Interviewer: The target is the methylated-DNA-[protein]-cysteine S-methyltransferase DNA binding domain-containing protein from Dermabacteraceae: MRMDDLTVERVLRTVEAIPPGRVAGYGQIGAIAGAGPRLVGRIMREWGSSVPWWRVTSHVGTVAPPLRARAFERWADEEITVRPDGGGCRMREAGADLDALREAANAAWADLPAPAADA

The starting nanobody, numbered sequentially along its chain, is: QVQLQESGGGLVQAGGSLRLSCAASERSISITVMGWYRQAPGKEREFVATIDWDDFANYADSVKGRFTISRDNAKNTVYLQMNSLKPEDTAVYYCAARILPSGVHRIYWGQGTQVTVSS

Structure prediction before any mutation:
């Protein structure tokens, strides 16, 4: 698993583009930013305090247990509902519009060099 | 142009302490997160700690309880107090920052400072 600063920045700017009240999964962010979900998770652990990290979940809306108390406080402010099992949100209810997120992320990276992996 | 300058590295015996400092160059800028990474010979660069200006500090599991990250906002400086040092803490320690110049976030790295912990 490799990290370079451009990939890190693309992931972080994608997270910054998630609207308040919405969430996206690690894999969804990675598909937009050009990184696998494990690399996205590593980037979020290392740099995520600089972005709205509480808007990032698993693909099913689950938040890792150590993060739940802090994330759910932020979710209350943004009207994201915790599902009955207490583990996260319902992606059908809180999931971001992925086409809109991709457009916003691409606009946010307009000044960055294109990723080499397009071919 | 932003530059990060590390200081405070050196040789210390196991069980000892060191304090690393990292100062951002003089300028009117917003720093969203600063932190420390380390790289031992033959190993990948490893996350150590980050702090943002909103009170979130994050630590790698290997350093929790022994290392403390702190900041001085007036000096744009971050510190890493390293206590109870072990030979496995031996590495080059790099300062890193995500900085918001003119509406574009960029990641900056220092040159590194050597920390050597002898048994």
């Amino acid at each position: 698993m490799r990290m370079d600063d451009l990939t890190v920045e693309r992931v972080l700017r994608t997270v910054e583009a998630i609207p308040p009240g919405r969430v996206a999964g690690y894999g969804q962010i990675g598909a937009i930013a050009g990184a696998g979900p494990r690399l996205v998770g590593r980037i979020m652990r290392e740099w995520g305090s600089s972005v709205p990290w509480w808007r990032v979940t698993s693909h099913v809306g689950t938040v890792a247990p150590p993060l739940r108390a802090r994330a759910f406080e932020r979710w209350a402010d943004e009207e994201i509902t915790v599902r009955p099992d207490g583990g996260g949100c319902r992606m059908r209810e809180a999931g971001a519009d992925l086409d809109a997120l991709r457009e916003a992320a691409n606009a946010a990276w307009a000044d960055l060099p294109a990723p080499a992996a397009d071919a | 142009q932003v530059q990060l300058q590390e200081s405070g590295g050196g040789l210390v015996q196991a069980g000892g302490s060191l304090r690393l400092s990292c100062a951002a160059s003089e300028r009117s800028i917003s720093i969203t997160v600063m932190g420390w990474y380390r790289q031992a010979p033959g190993k990948e660069r490893e996350f150590v700690a980050t702090i943002d200006w909103d009170d979130f500090a994050n630590y790698a599991d290997s350093v929790k309880g022994r290392f403390t990250i702190s900041r001085d906002n007036a000096k744009n400086t971050v510190y890493l107090q390293m206590n109870s040092l072990k030979p496995e803490d031996t590495a080059v320690y790099y300062c890193a920052a995500r900085i918001l110049p003119s509406g574009v976030h960029r990641i900056y790295w220092g040159q590194g400072t050597q920390v050597t912990v002898s048994s």

All structures and binding effects here are computed predictions, not measurements.

Does A96L+A97G+H105Y improve binding to the target?

Designer: No, predicted binding is worse. In the parent's CDR3, Ala96 rests against target Trp47, Ala97 grazes it, and His105 hydrogen-bonds to target Arg13 and Glu16. The variant has no reliable pose, so its contacts cannot explain the loss.

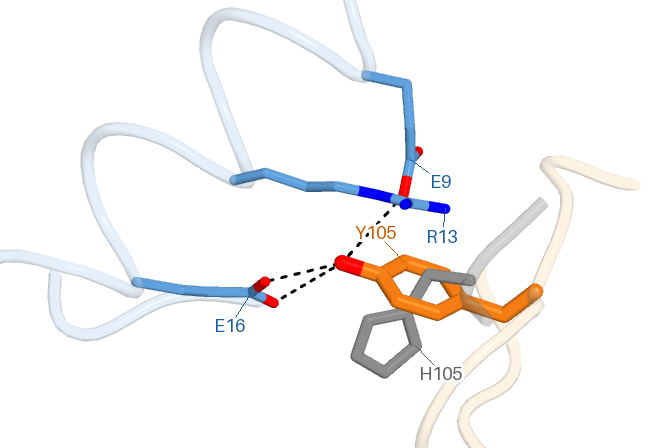
H105Y beside target Glu9, Arg13 and Glu16, with the old side chain gray, the new one orange and target residues blue. Each close-up shows one of several predicted models, with close polar atoms joined by dashes; the text counts only contacts that most of the models share.

Interviewer: How does F56H+A97V+I107V affect the favourability of binding?

Designer: It drops sharply in the prediction. The parent's Phe56, in CDR2, lies against target Arg70, and its Ile107, in CDR3, against target Val8 and Trp47. Smaller side chains may cover these less well, but the variant cannot be placed confidently, and A97V could also contribute.

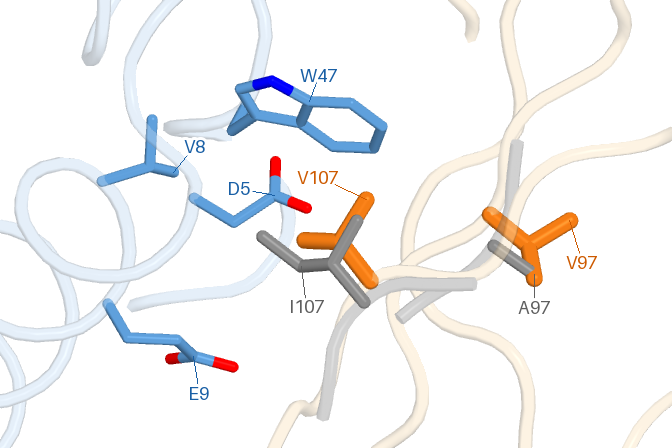
I107V and A97V with target Asp5, Val8, Glu9 and Trp47.

Interviewer: What does D52N+D55G+P101Y do to binding?

Designer: It greatly strengthens predicted binding, and this variant becomes the parent. In CDR2, Asp52 simply rests against target Ser49, whereas Asn52, whose amide can donate a hydrogen bond, also bonds to that residue's backbone. Binder positions 55 and 101 make no lasting contact before or after. Elsewhere, binder Thr50 and Arg106 gain bonds to the backbones of target Glu46 and Asp111, while contacts with target Ser50 are lost. No single replacement can take the credit.

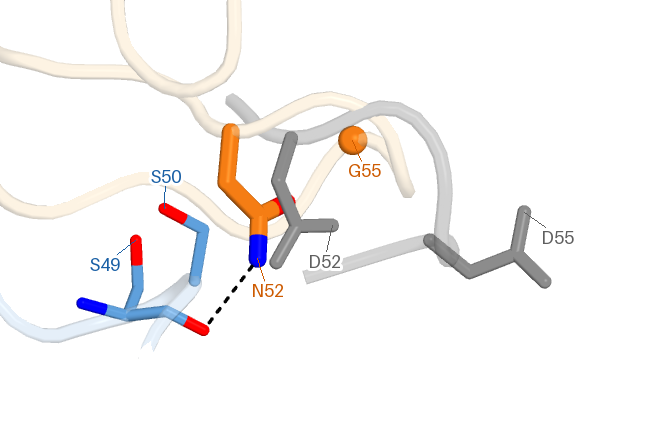
D52N and D55G with target Ser49 and Ser50.

Interviewer: What is the net effect of making T50N+N58W+R106V in this parent?

Designer: A net loss in modelled binding. In CDR3, Val106 gives up arginine's salt bridge and hydrogen bond with target Asp111. In CDR2, Trp58 loses asparagine's bond to the backbone of target Arg45, while Asn50 keeps the one to target Glu46. The missing polar contacts are a plausible cause.

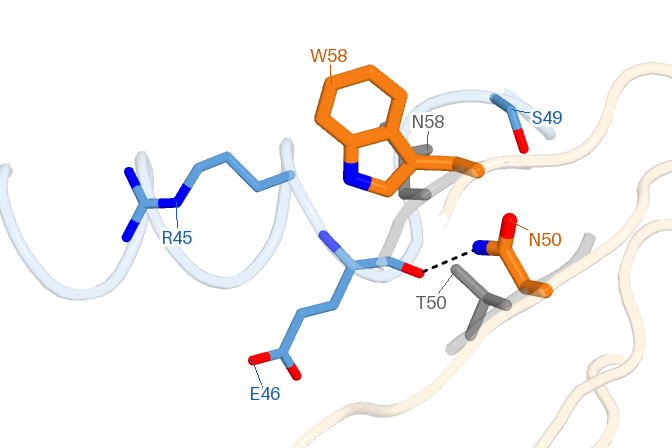
T50N and N58W with target Arg45, Glu46 and Ser49.

Interviewer: In your view, is T50N+A97V a gain or a loss?

Designer: Seemingly a large loss, going by the prediction. Binder Asn50 still bonds to target Glu46, and Val97 still only brushes target Trp47. However, binder Asn52 and Phe56 lose contacts with target Ser49, suggesting that the replacements disturb the surrounding fit.

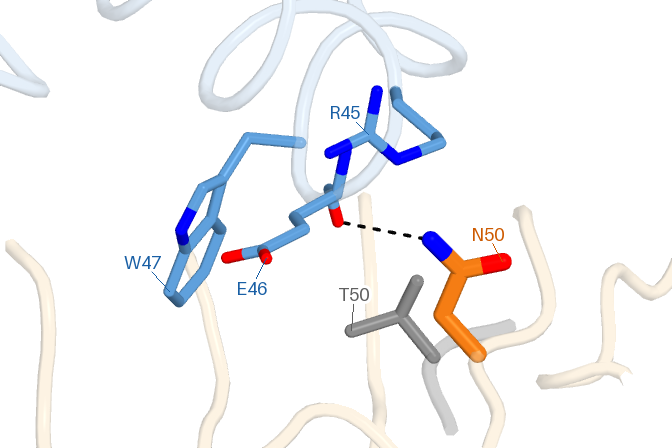
T50N with target Arg45, Glu46 and Trp47.

Interviewer: Does I107Y improve binding?

Designer: No, computed binding is far worse. Binder Ile107 sits against target Asp5 and Trp47. Tyrosine keeps both, reaches target Val8 and hydrogen-bonds to target Glu9, but binder His105 loses its backbone bond to target Arg13. The larger ring may make its contacts by displacing the rest of CDR3.

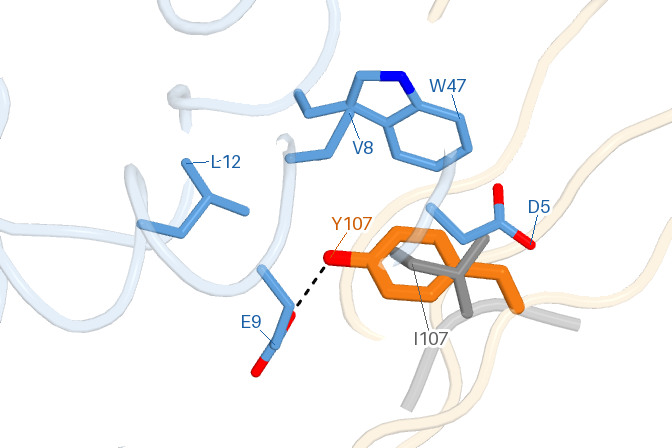
I107Y with target Asp5, Val8, Glu9, Leu12 and Trp47.

Interviewer: How is the favourability of binding affected by S102R?

Designer: It is essentially unaffected in the model, and the parent stays. Neither side chain at this CDR3 position steadily touches the target, so the added charge apparently finds no partner.

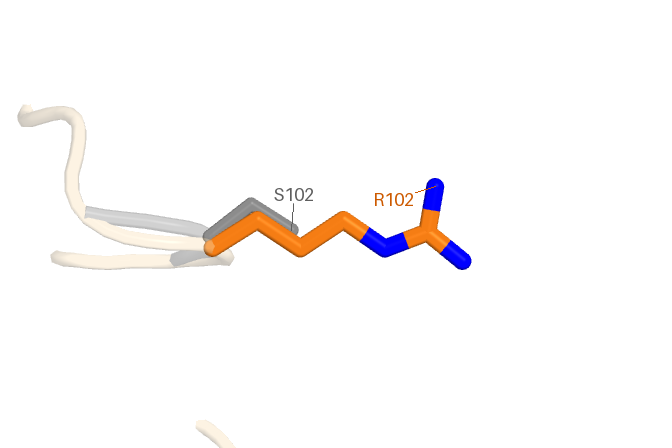
S102R, with no target residue close enough to draw.

Interviewer: What does I29F+N52D do to binding?

Designer: It weakens predicted binding. Position 29, in CDR1, has no stable contact either way. Binder Asp52 still touches target Ser49 but loses the bond to its backbone. That supports a preference for the amide, although I29F could share the blame.

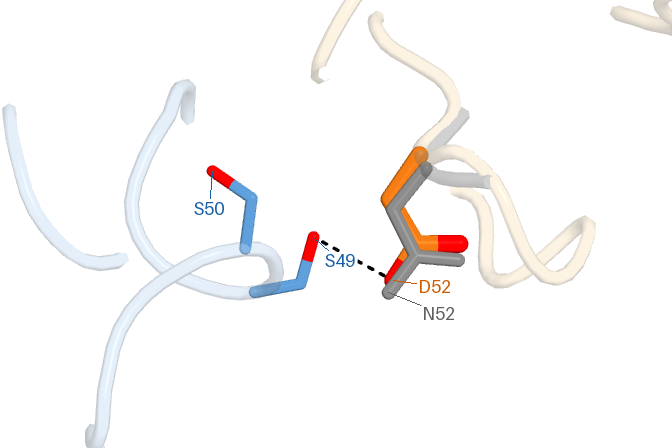
N52D with target Ser49 and Ser50.

Interviewer: What is the net effect of V33M+R98Y+H105Y?

Designer: A large predicted loss, with no dependable pose. The parent's Val33, in CDR1, touches target Trp47, and its Arg98, in CDR3, forms salt bridges with Glu9 and Glu16 on a target helix. Tyrosine cannot supply that charge, which may matter, but the other replacements confound the comparison.

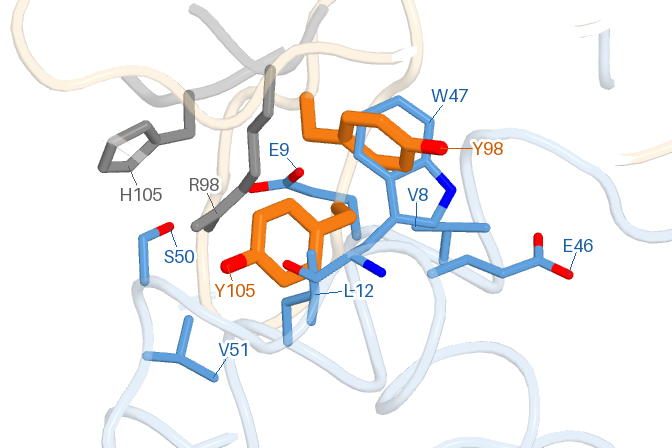
R98Y and H105Y laid onto the parent's pose, with target Val8, Glu9, Leu12, Glu46, Trp47, Ser50 and Val51.

Interviewer: Would you call T32S a gain or a loss?

Designer: A predicted gain, and it is carried forward. This CDR1 residue sheds a methyl group, yet threonine and serine both merely skim target Ser50. The contacts do not explain the improvement.

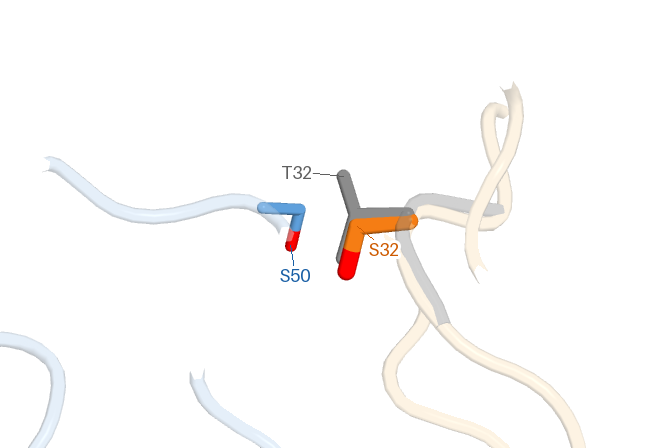
T32S with target Ser50.

Interviewer: Does S32G+T50Q+N52L improve binding?

Designer: No, it is expected to make binding much worse. Binder Gln50 adds hydrogen bonds to target Arg45 and Ser49, but Leu52 cannot make asparagine's bond, and binder Tyr37 and Phe56 lose packing against target Glu46 and Arg70. Gly32 may also loosen CDR1.

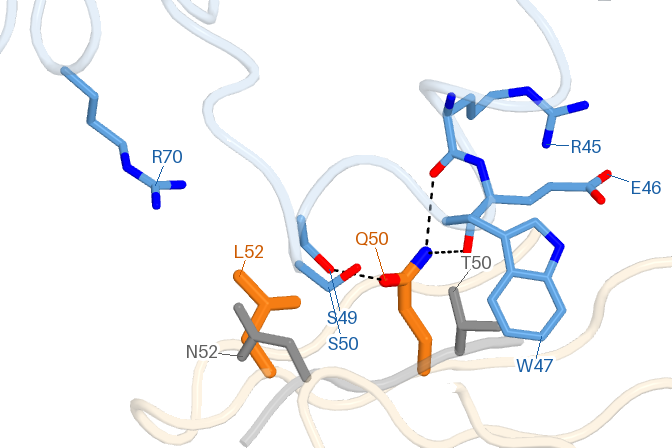
T50Q and N52L with target Arg45, Glu46, Trp47, Ser49, Ser50 and Arg70.

Interviewer: How does S30N+H105Y affect the favourability of binding?

Designer: It is about the same in the prediction, so the parent is kept. Position 30, in CDR1, stays out of steady contact. Binder residue 105 bonds to target Arg13 through its own backbone, which probably explains why tyrosine can stand in for histidine.

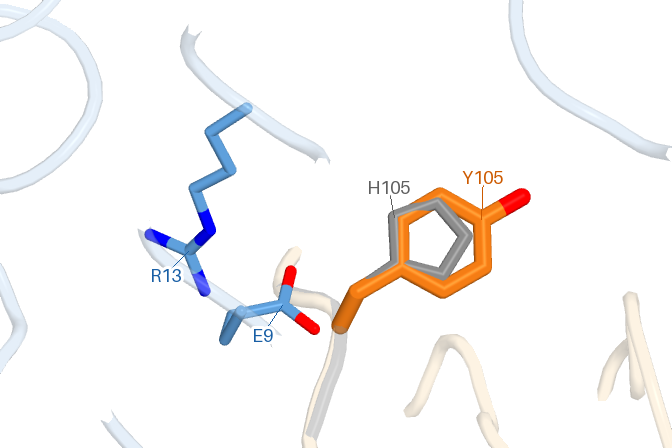
H105Y with target Glu9 and Arg13.

Interviewer: What does R98H do to binding?

Designer: It greatly weakens modelled binding. Histidine retains the packing against target Leu12 and Trp47 and hydrogen-bonds to target Glu9 and Ser50, but the salt bridges vanish. A shorter, mostly neutral side chain seems unable to replace arginine between the target's glutamates.

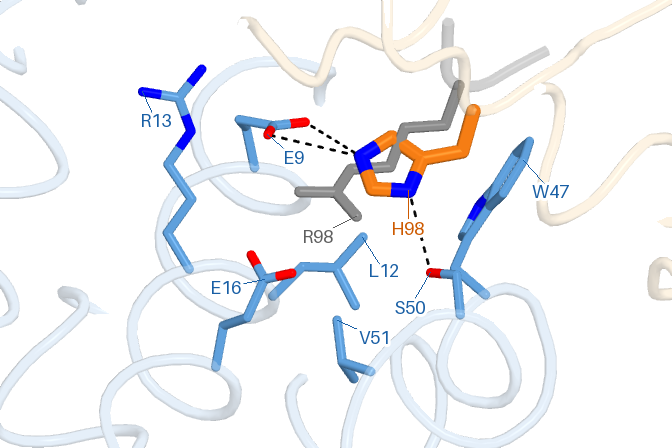
R98H with target Glu9, Leu12, Arg13, Glu16, Trp47, Ser50 and Val51.

Interviewer: What is the net effect of altering the parent with R98P?

Designer: A large loss in predicted binding, and no trustworthy pose emerges. Proline has neither the charge nor the reach to bridge target Glu9 and Glu16, and it may also distort the CDR3 backbone.

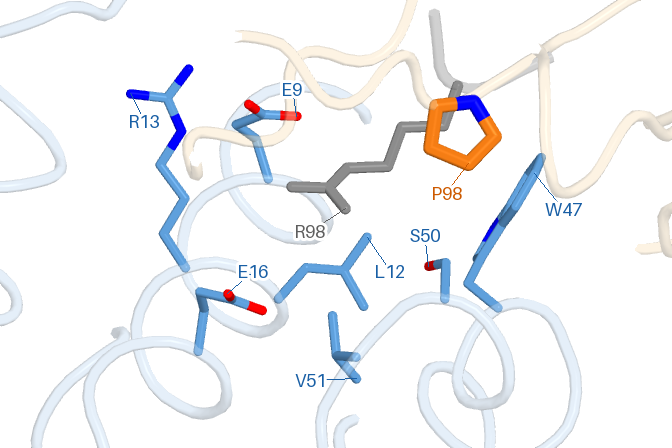
R98P with target Glu9, Leu12, Arg13, Glu16, Trp47, Ser50 and Val51.

Interviewer: Is S32D+W53S a gain or a loss, as you see it?

Designer: A computed gain, making this the new parent. Where serine hardly reaches target Ser50, binder Asp32 settles against it and forms a backbone hydrogen bond, despite the like charge of target Glu16 nearby. Position 53, in CDR2, has no persistent contact either way, though removing its bulky ring could help indirectly.

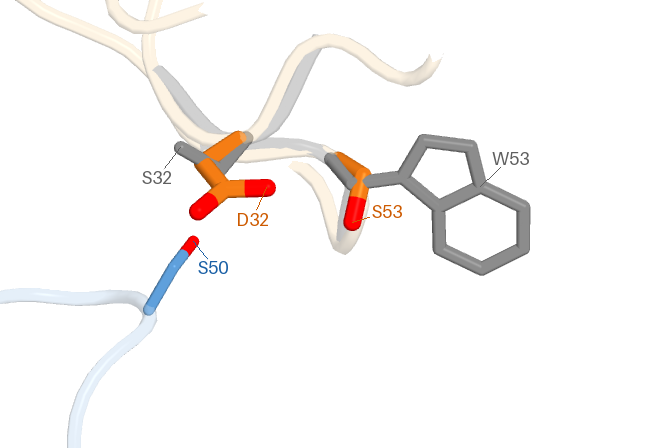
S32D and W53S with target Ser50.

Interviewer: Does F56Y+L100K+H105Y improve binding?

Designer: No, it is predicted to be roughly neutral and is not kept. The binder's ring at 56 shifts from target Arg70 to Ser49, Tyr105 preserves the backbone bond to target Arg13, and CDR3 position 100 remains without a steady partner. Contacts around target Ser50 rearrange with no evident benefit.

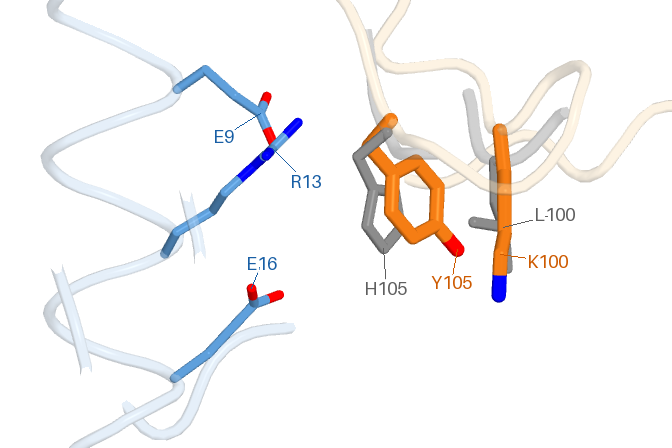
H105Y and L100K with target Glu9, Arg13 and Glu16.

Interviewer: How is the favourability of binding affected by F56Y+I107N?

Designer: It goes down in the model, although binder Tyr56 and Asn107 keep their packing partners and add hydrogen bonds to target Arg70 and Asp5, respectively. Since F56Y is tolerated in the previous variant, the likelier cost is a polar amide replacing isoleucine against target Trp47.

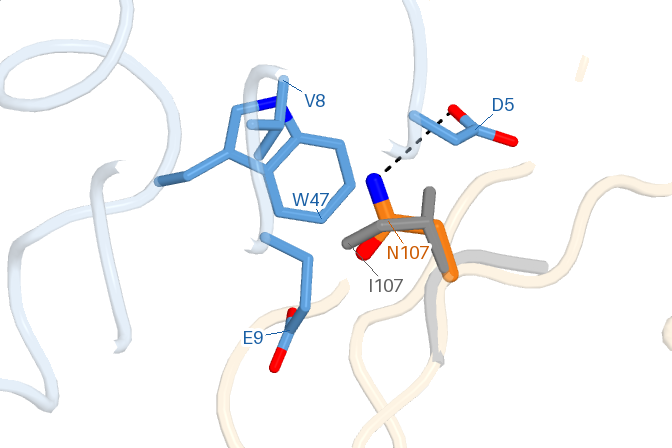
I107N with target Asp5, Val8, Glu9 and Trp47.

Interviewer: Which variant ranks best overall?

Designer: The one carrying T32D+D52N+W53S+D55G+P101Y relative to the start. It has a confidently modelled interface and far better predicted binding than the starting nanobody: QVQLQESGGGLVQAGGSLRLSCAASERSISIDVMGWYRQAPGKEREFVATINSDGFANYADSVKGRFTISRDNAKNTVYLQMNSLKPEDTAVYYCAARILYSGVHRIYWGQGTQVTVSS

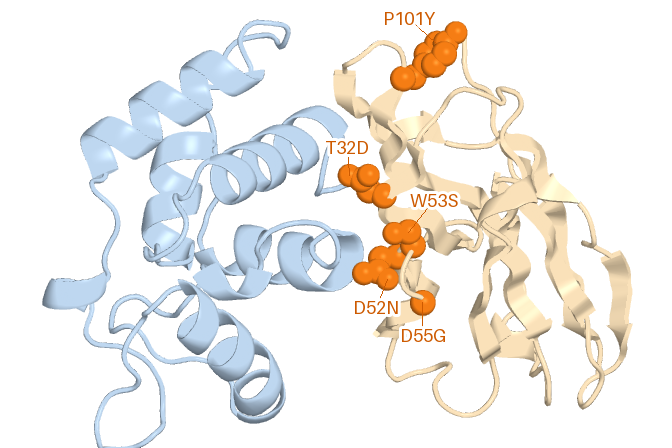
The whole final complex, with the target pale blue, the binder pale orange and side chains that differ from the start as orange spheres.

Interviewer: What does this target want from a binder?

Designer: The predictions favor nonpolar packing around target Trp47, supplied by binder Val33, Tyr37, Ala96 and Ile107, together with an arginine at binder position 98 to bridge target Glu9 and Glu16. Single replacements support Arg98 and Ile107 most directly.

They also favor compact polar side chains in CDR2, with Thr50, Asn52 and Asn58 bonding to the target backbone at Glu46, Ser49 and Arg45, and Arg106 in CDR3 pairing with target Asp111, though that evidence comes from combined replacements. Serine suits binder position 32, as does aspartate alongside Ser53, while positions 56 and 105 can accept tyrosine. The framework's Tyr37, Phe47 and Trp109 touch the target but are never varied.

The changes to avoid are removing the charge at binder position 98 and putting a bulky or polar side chain at 107. Extra hydrogen bonds do not appear to pay when they cost the existing fit.